# Mutations in a minibinder against a WGR domain-containing protein

The surface that this minibinder covers, on a WGR domain-containing protein from Paenibacillaceae, consists of a loop and a neighbouring group of strands. The loop displays proline, leucine and phenylalanine among polar residues, while the strands mix aliphatic and charged side chains. All structures and binding outcomes described here are computed predictions, and none comes from an experiment.

Target sequence: MMSIKYRNTCSDIEILVKHEESDAVAPYRVNIQSSKNPLSFGNNLASYDSEEQAVKTAEKLCGYYAAAKSNGYYMKGKAFTKPDCEDIEIADVLERDLNEDQFNSLLNRQSIEG

Starting binder, 91 residues: PKEAVKKVFREMLKEYYKANGEILTDNYVETYAEALYNYLMEFVKAKGGYVSEDTIYELLIVLSKDPKGNLVLSKERIREFARQLFERLNQ

Structure prediction before any mutation:
Amino acid sequence: MMSIKYRNTCSDIEILVKHEESDAVAPYRVNIQSSKNPLSFGNNLASYDSEEQAVKTAEKLCGYYAAAKSNGYYMKGKAFTKPDCEDIEIADVLERDLNEDQFNSLLNRQSIEG
Amino acid sequence: PKEAVKKVFREMLKEYYKANGEILTDNYVETYAEALYNYLMEFVKAKGGYVSEDTIYELLIVLSKDPKGNLVLSKERIREFARQLFERLNQ
Repeated sequence: MMSIKYRNTCSDIEILVKHEESDAVAPYRVNIQSSKNPLSFGNNLASYDSEEQAVKTAEKLCGYYAAAKSNGYYMKGKAFTKPDCEDIEIADVLERDLNEDQFNSLLNRQSIEG
Repeated sequence: PKEAVKKVFREMLKEYYKANGEILTDNYVETYAEALYNYLMEFVKAKGGYVSEDTIYELLIVLSKDPKGNLVLSKERIREFARQLFERLNQ
């Protein structure tokens, strides 16, 4: 059985931490879905063995999303995408645990045409 | 009329999430039903103020797919919800 432990809505997305009781290894899942369509179930981006770690990660995602949007990226599946730039896999950003400056530097280095 | 439509969405949400192994609190059920109601009303407006049961069914199929394109509820059950929504919209 799975239950929501954390929810934060930022513009057109919402970010959830869900607890999956049947997963003994990494039961806390960070999920992103449309704030307009709660039936989609979105994408599971990362899983953790503690609620605290999952919530800390989820708290950063709204900031990453806002920064990506401000730099012309949109979300496609599990990646931030911008025309003529390499995709940024959201799981990689979460794994590296980038701060605001580090992430903005990444957003500005990903131009491949123009 | 809004409440009648939202009641259908609340039932759909409970079944949909339970089928995915998840139980929503009443607060989340209400919040999500409001979101779906608004989506449906924007969709109806975009179609000129009227949608058929078949069109509502097609919308629900699109909304109900997970990121891999799979449905959690059967197509038959989704059609039943589409019929209920159609009936409530045309009360």

In the starting model, binder helix 1 lays M12, Y16, Y17 and N20 against the target loop at P38, L39 and F41. The following binder residues, G21 to I23, meet target M1, M2 and K18. Helix 2 extends from target I4, R7 and E14 to K36, P38 and L39, and binder L63, P67 and V72 reach target N37, G42 and F41, respectively. Each variant is made from the best design so far and compared with it.

## Y16Q

Y16Q in helix 1 is predicted to be strongly beneficial. Like tyrosine, glutamine hydrogen-bonds to the backbone of target L39 and rests against L39 and F41, and binder L13 now reaches L39 too. The slimmer side chain may let the helix settle more closely while preserving the polar contact. The mutation is carried forward.

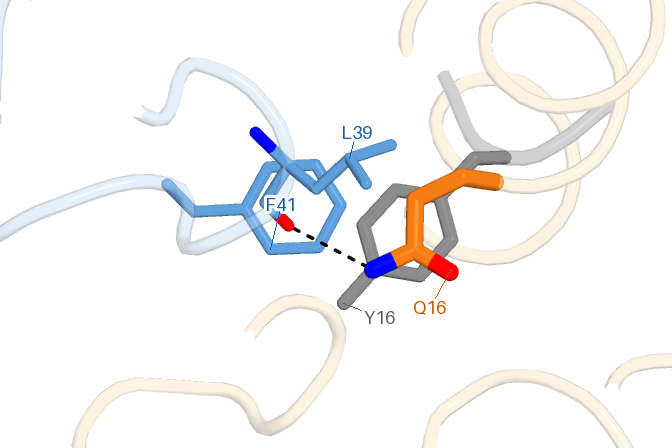
Y16Q beside target L39 and F41, with the old side chain gray, the new one orange and target residues blue. Throughout, dashed lines are the polar contacts of just the one model drawn; the text counts only contacts that most of the models share.

## Q16Y/Y28E/P67N

With Q16Y/Y28E/P67N, predicted affinity decreases sharply. Tyrosine returns to position 16, and binder L13 loses target L39. In helix 2, E28 retains target I4 but gives up R7, while loop residue N67 hydrogen-bonds to target N43 and the G42 backbone. Reversing Y16Q plausibly accounts for much of the loss, although the other mutations are not tested alone.

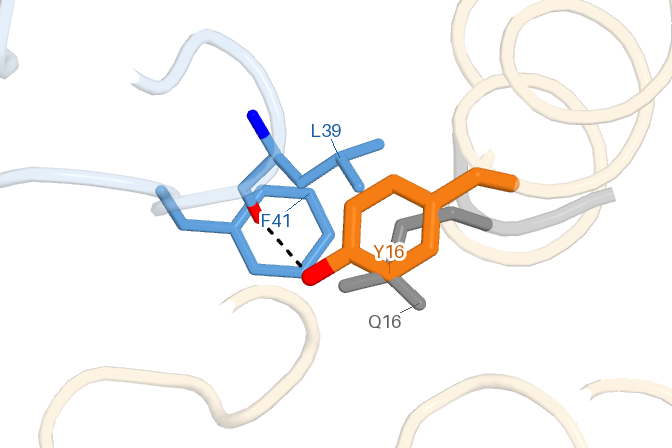
Q16Y with target L39 and F41.

## Y17V/Y28Q

The pair Y17V/Y28Q is predicted to be highly deleterious, and the binder cannot be placed reliably. Previously, Y17 lay against target P38 and F41 and hydrogen-bonded to the P38 backbone, while Y28 covered target I4 and R7. Removing both rings probably weakens the hold on loop and strands at once.

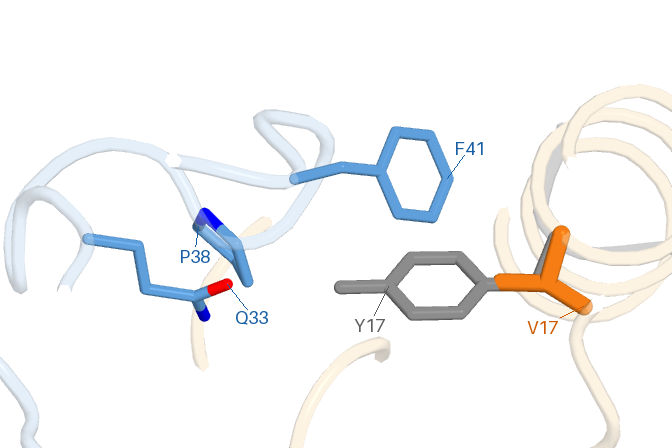
Y17V near target Q33, P38 and F41.

## Y39A/P67N/K68D

Y39A/P67N/K68D is predicted to be neutral and is not retained. Alanine in helix 2 gives up most of the contact with target K36, but binder E42 forms a salt bridge to that lysine. N67 again bonds to target N43 and the G42 backbone, and position 68 has no persistent partner before or after. The polar gains may offset the lost packing.

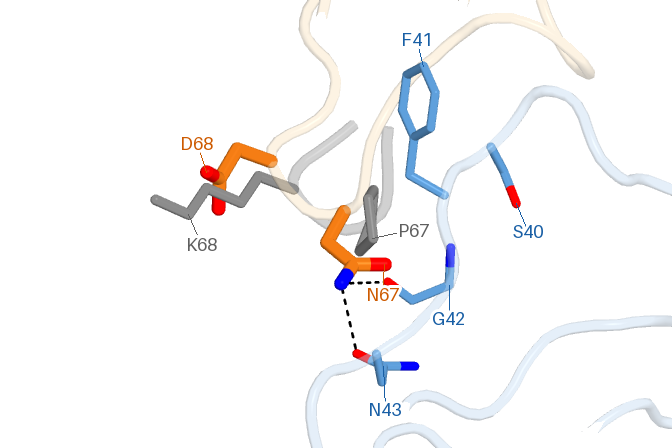
P67N and K68D alongside target S40, F41, G42 and N43.

## L63N/P67Y

Predicted affinity decreases with L63N/P67Y. In helix 3, N63 preserves leucine's contacts with target N37 and adds hydrogen bonds to N37 and the S40 backbone, while binder K65 gains a backbone bond with target F41. Y67, however, only grazes the loop where proline sat against target G42. The added bonds may not repay the cost of shedding water and losing nonpolar contact.

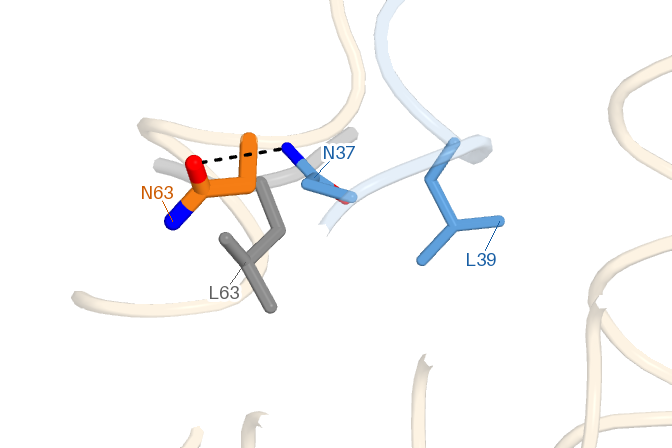
L63N next to target N37 and L39.

## Y32K/S64Y

Y32K/S64Y brings a large decrease in predicted affinity and leaves the binding mode uncertain. Y32 in helix 2 had bridged target E14 and P38, with a hydrogen bond to E14. Lysine could complement that glutamate's charge but offers no flat ring to the proline. S64 in helix 3 had scarcely met target L39, and a bulky replacement may also be hard to accommodate.

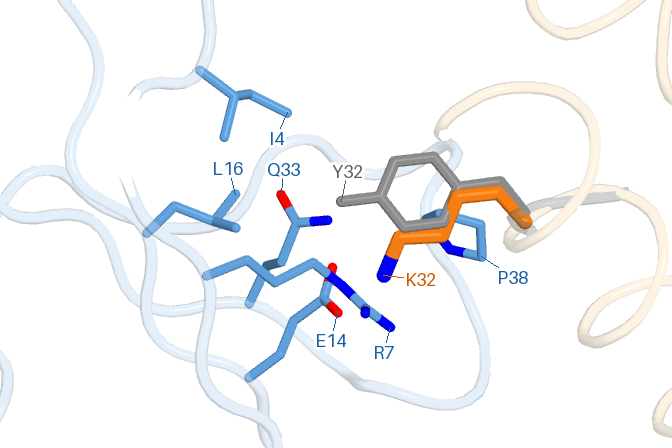
Y32K laid onto the earlier design's pose, among target R7, E14, L16 and P38.

## K65E

The charge reversal K65E is predicted to be neutral. Either side chain at this loop position only brushes target S40, although binder P67 picks up contact with target N43. Charge seems to matter little at so peripheral a site, and lysine stays.

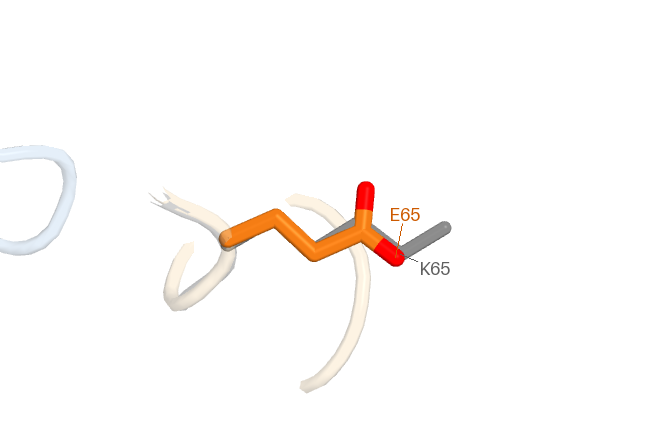
K65E, with no target residue near enough to be drawn.

## A35I/Y39V

Predicted affinity increases with A35I/Y39V, both in helix 2. Alanine hardly reached target S35 and K36, whereas isoleucine lies against K36, and valine maintains tyrosine's contact with the same lysine. Binder E22 also gains contact with target F41. The branched side chains probably suit the long aliphatic stem of K36, and they are carried forward together.

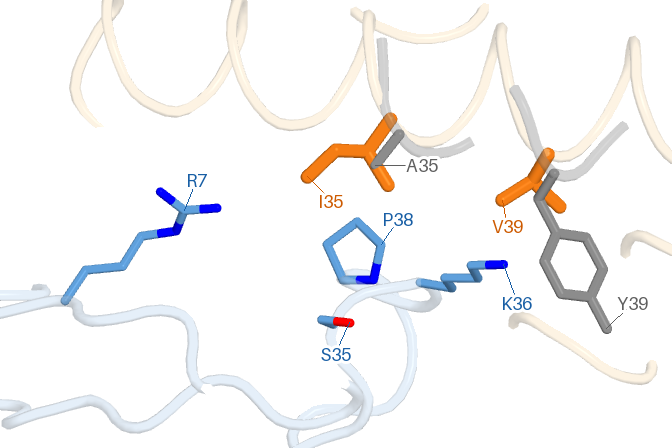
A35I and Y39V with target R7, S35, K36 and P38.

## Y17F

Y17F is predicted to be deleterious. The ring still meets target P38 and F41, but the hydrogen bond to the P38 backbone disappears with the hydroxyl, and binder E22 loses F41. In this design, the hydroxyl appears to help position the end of helix 1 on the target loop.

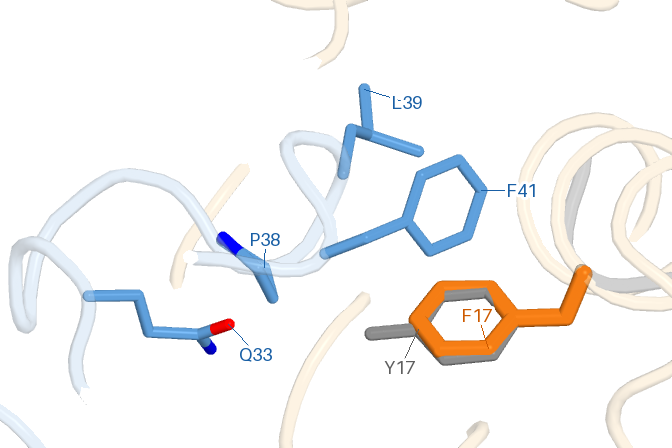
Y17F beside target Q33, P38, L39 and F41.

## Y17H/E22Y/P67S

For Y17H/E22Y/P67S, predicted affinity decreases greatly, and the binder shifts on the target. H17 holds only target F41, Y22 holds M2 but forfeits the K18 salt bridge, and S67 has no lasting contact. Binder T25 now engages target M1 and M2, while binder Q16, I23 and Y28 lose F41, M1 and R7, respectively. Such widespread change cannot be assigned to one mutation.

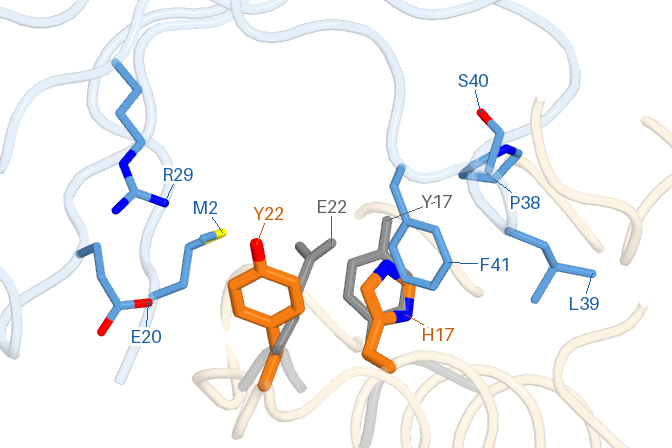
E22Y and Y17H, with the old binder laid onto the new pose, near target M2, P38 and F41.

## E22M/Y32Q/L36V

E22M/Y32Q/L36V is predicted to be severely deleterious, yielding no dependable model of the complex. Methionine cannot form the salt bridge of E22 to target K18, glutamine lacks the ring that lay against target R7, E14 and P38, and valine has less reach than the leucine that met P38 and L39. Any of these could contribute.

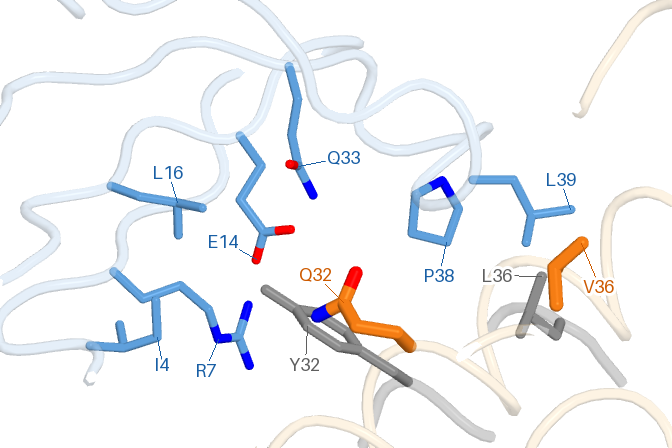
Y32Q and L36V facing target R7, E14, P38 and L39.

## D66N

Predicted affinity is essentially unchanged by D66N. Aspartate and asparagine both make only glancing contact with target S40 and F41, so removing the charge from this loop position seems to cost and gain little. The best design so far keeps D66.

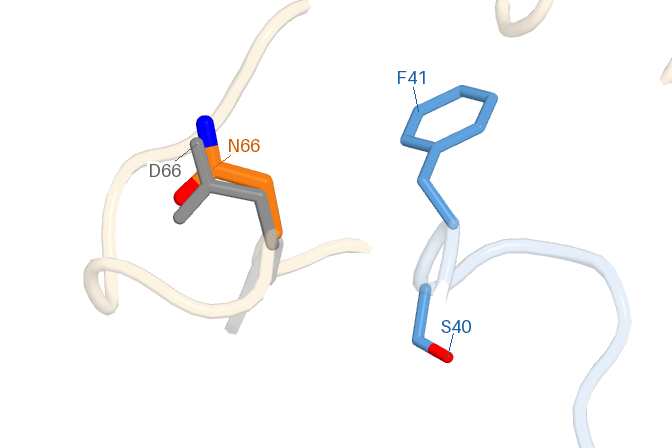
D66N near target S40 and F41.

## I23M/L36F

A large decrease in predicted affinity follows I23M/L36F. M23 preserves the contact with target M1 and the backbone bond with M2. F36 adds target N37 to its neighbours P38 and L39, but binder V39 loses target K36. The larger ring might wedge helix 2 away from the loop, though the contacts alone do not explain so large an effect.

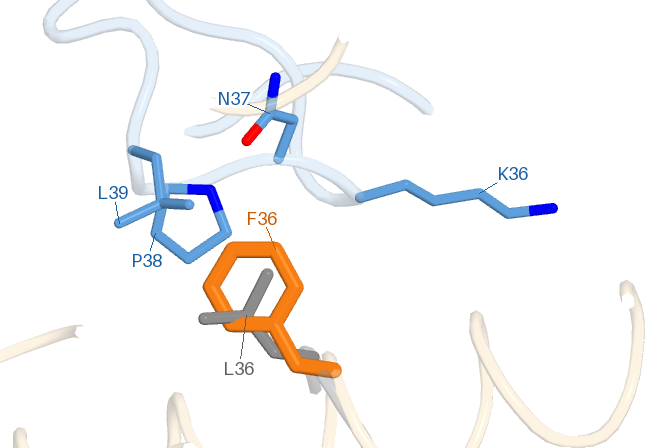
L36F against target K36, N37, P38 and L39.

## Y32Q

On its own, Y32Q is predicted to be strongly deleterious. Glutamine retains target P38 but loses both the packing against R7 and E14 and the hydrogen bond to E14. Elsewhere, binder L13 gains target P38, and binder D66 gains target F41 as E22 loses it. This isolated change suggests that tyrosine's rigid, hydroxyl-tipped ring is needed to span strands and loop.

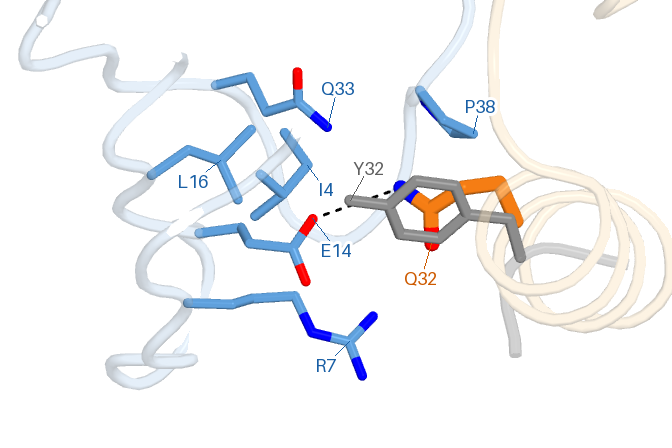
Y32Q surrounded by target I4, R7, E14, L16, Q33 and P38.

## N27E/Y28E/T31H

N27E/Y28E/T31H, in helix 2, is predicted to be beneficial. E27 forms a salt bridge with target R7 where asparagine had no stable partner, and H31 lies against the same arginine, which threonine hardly reached. E28 keeps target I4 but releases R7. Charge pairing and a new ring beside the arginine plausibly outweigh the loss of tyrosine. All three mutations are carried forward, their separate shares unknown.

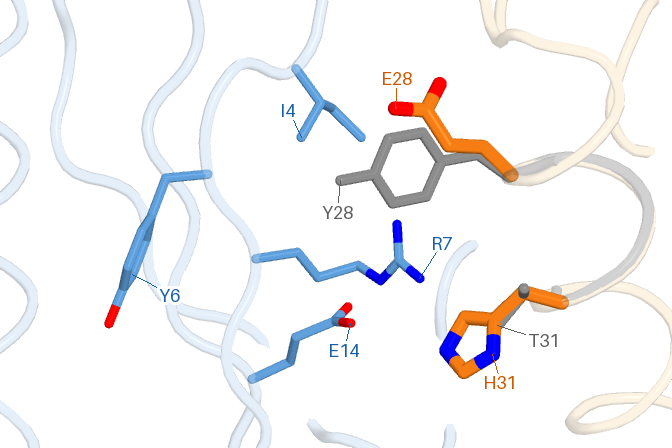
Y28E and T31H with target I4, Y6, R7 and E14.

## Y17V/G21W

Predicted affinity decreases steeply with Y17V/G21W, and no trustworthy placement emerges. Valine lacks the ring and hydroxyl with which Y17 engaged target P38 and F41. G21 had made a backbone hydrogen bond with target M2, and tryptophan may disfavor a turn that glycine adopts easily. Either mutation could be responsible.

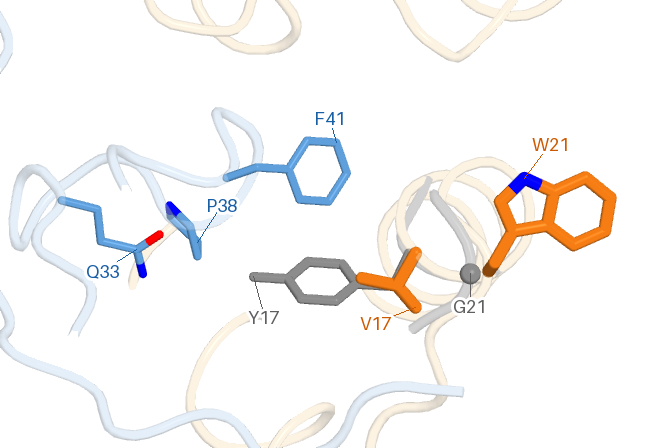
Y17V and G21W laid onto the earlier design's pose, with target Q33, P38 and F41.

## N20Q/E27Y/V39A

The combination N20Q/E27Y/V39A is predicted to be highly deleterious. Q20 in helix 1 still touches target F41, but Y27 loses the salt bridge to target R7, and binder H31 and Y32 also leave that arginine. A39 scarcely reaches target K36. Binder L13 gains target P38, and E22 trades packing against F41 for K18. Since alanine at 39 appeared earlier in a neutral variant, the disruption around R7 is a plausible, though unisolated, cause.

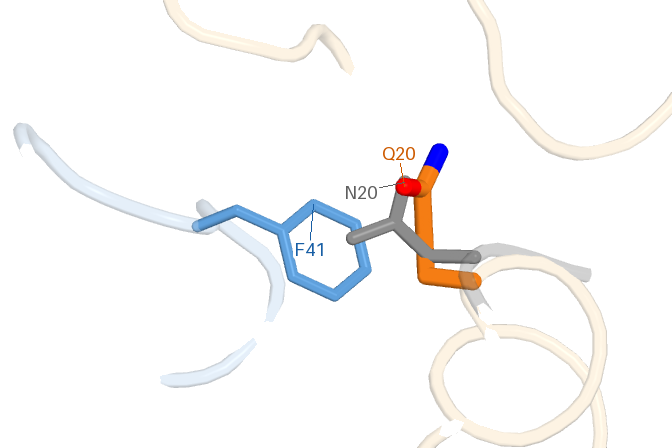
N20Q beside target F41.

## Y17F/R83K

Y17F/R83K is predicted to be neutral and is not adopted. F17 again keeps target P38 and F41 while losing the backbone hydrogen bond, and position 83 in helix 4 makes no sustained target contact with either side chain. The contacts do not explain the contrast with Y17F alone. The altered helix 2 or R83K might compensate, so the hydroxyl's value seems to depend on context.

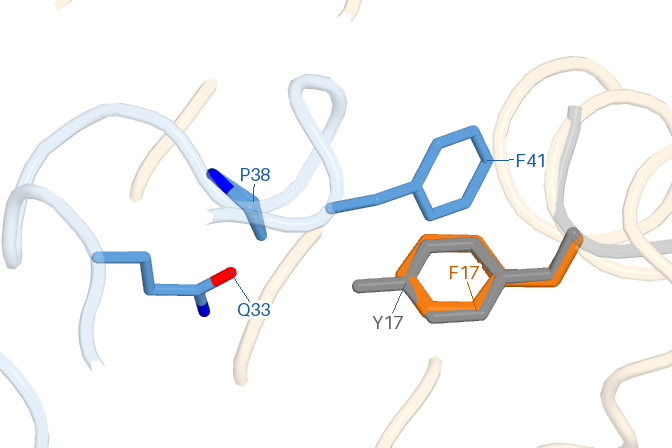
Y17F with target Q33, P38 and F41.

## E22G/E28R

With E22G/E28R, predicted affinity decreases greatly, and the binder's position is unresolved. Glycine removes the side chain that paired with target K18 and lay against M2 and F41. Arginine replaces a glutamate that touched target I4, bringing positive charge near target R7. Both changes probably erode the electrostatic match to the strands.

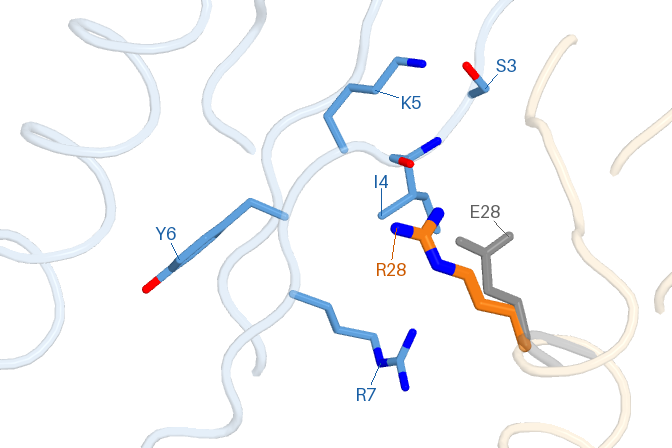
E28R laid onto the earlier design's pose, along target S3, I4, K5, Y6 and R7.

## The best design and what the target favors

The best design overall carries Y16Q/N27E/Y28E/T31H/A35I/Y39V. Its predicted affinity is far higher than that of the starting binder, and its interface is modelled with confidence.

Final sequence: PKEAVKKVFREMLKEQYKANGEILTDEEVEHYAEILYNVLMEFVKAKGGYVSEDTIYELLIVLSKDPKGNLVLSKERIREFARQLFERLNQ

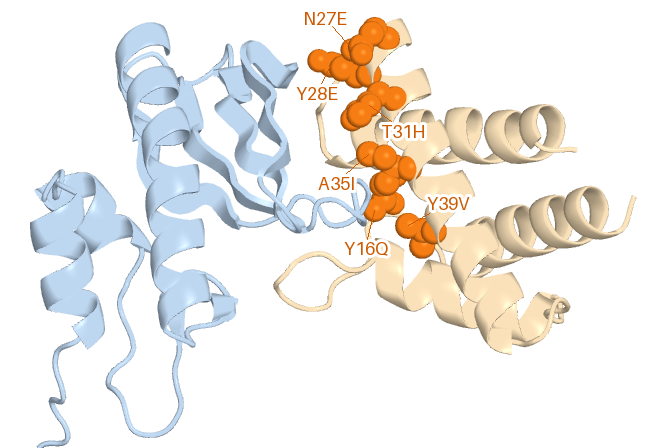
The whole final complex, with the target pale blue, the binder pale orange and side chains that differ from the start as orange spheres.

The predictions favor a close fit around target P38, L39 and F41. Binder position 16 does much better with glutamine than with tyrosine, and position 17 favors a six-membered aromatic ring, with tyrosine the safer choice over phenylalanine. Y32 links the target loop to R7 and E14 and is the clearest residue to preserve. Leucine appears to be the suitable size at 36, although its smaller and larger replacements both come with other mutations.

Around this centre, the predictions favor complementing the target's basic side chains: binder E22 for K18, E27 with H31 for R7, and the branched aliphatic I35 and V39 for the stem of K36. These preferences rest on combined mutations, as does the case for keeping binder G21, L63 and P67.

The changes to avoid are removing the rings at binder positions 17 and 32, adding bulk at 16 or 36, and giving up the acidic partners of target K18 and R7. Positive charge near R7 is also suspect. Altering the charge at peripheral binder positions 65 and 66 is predicted to make little difference.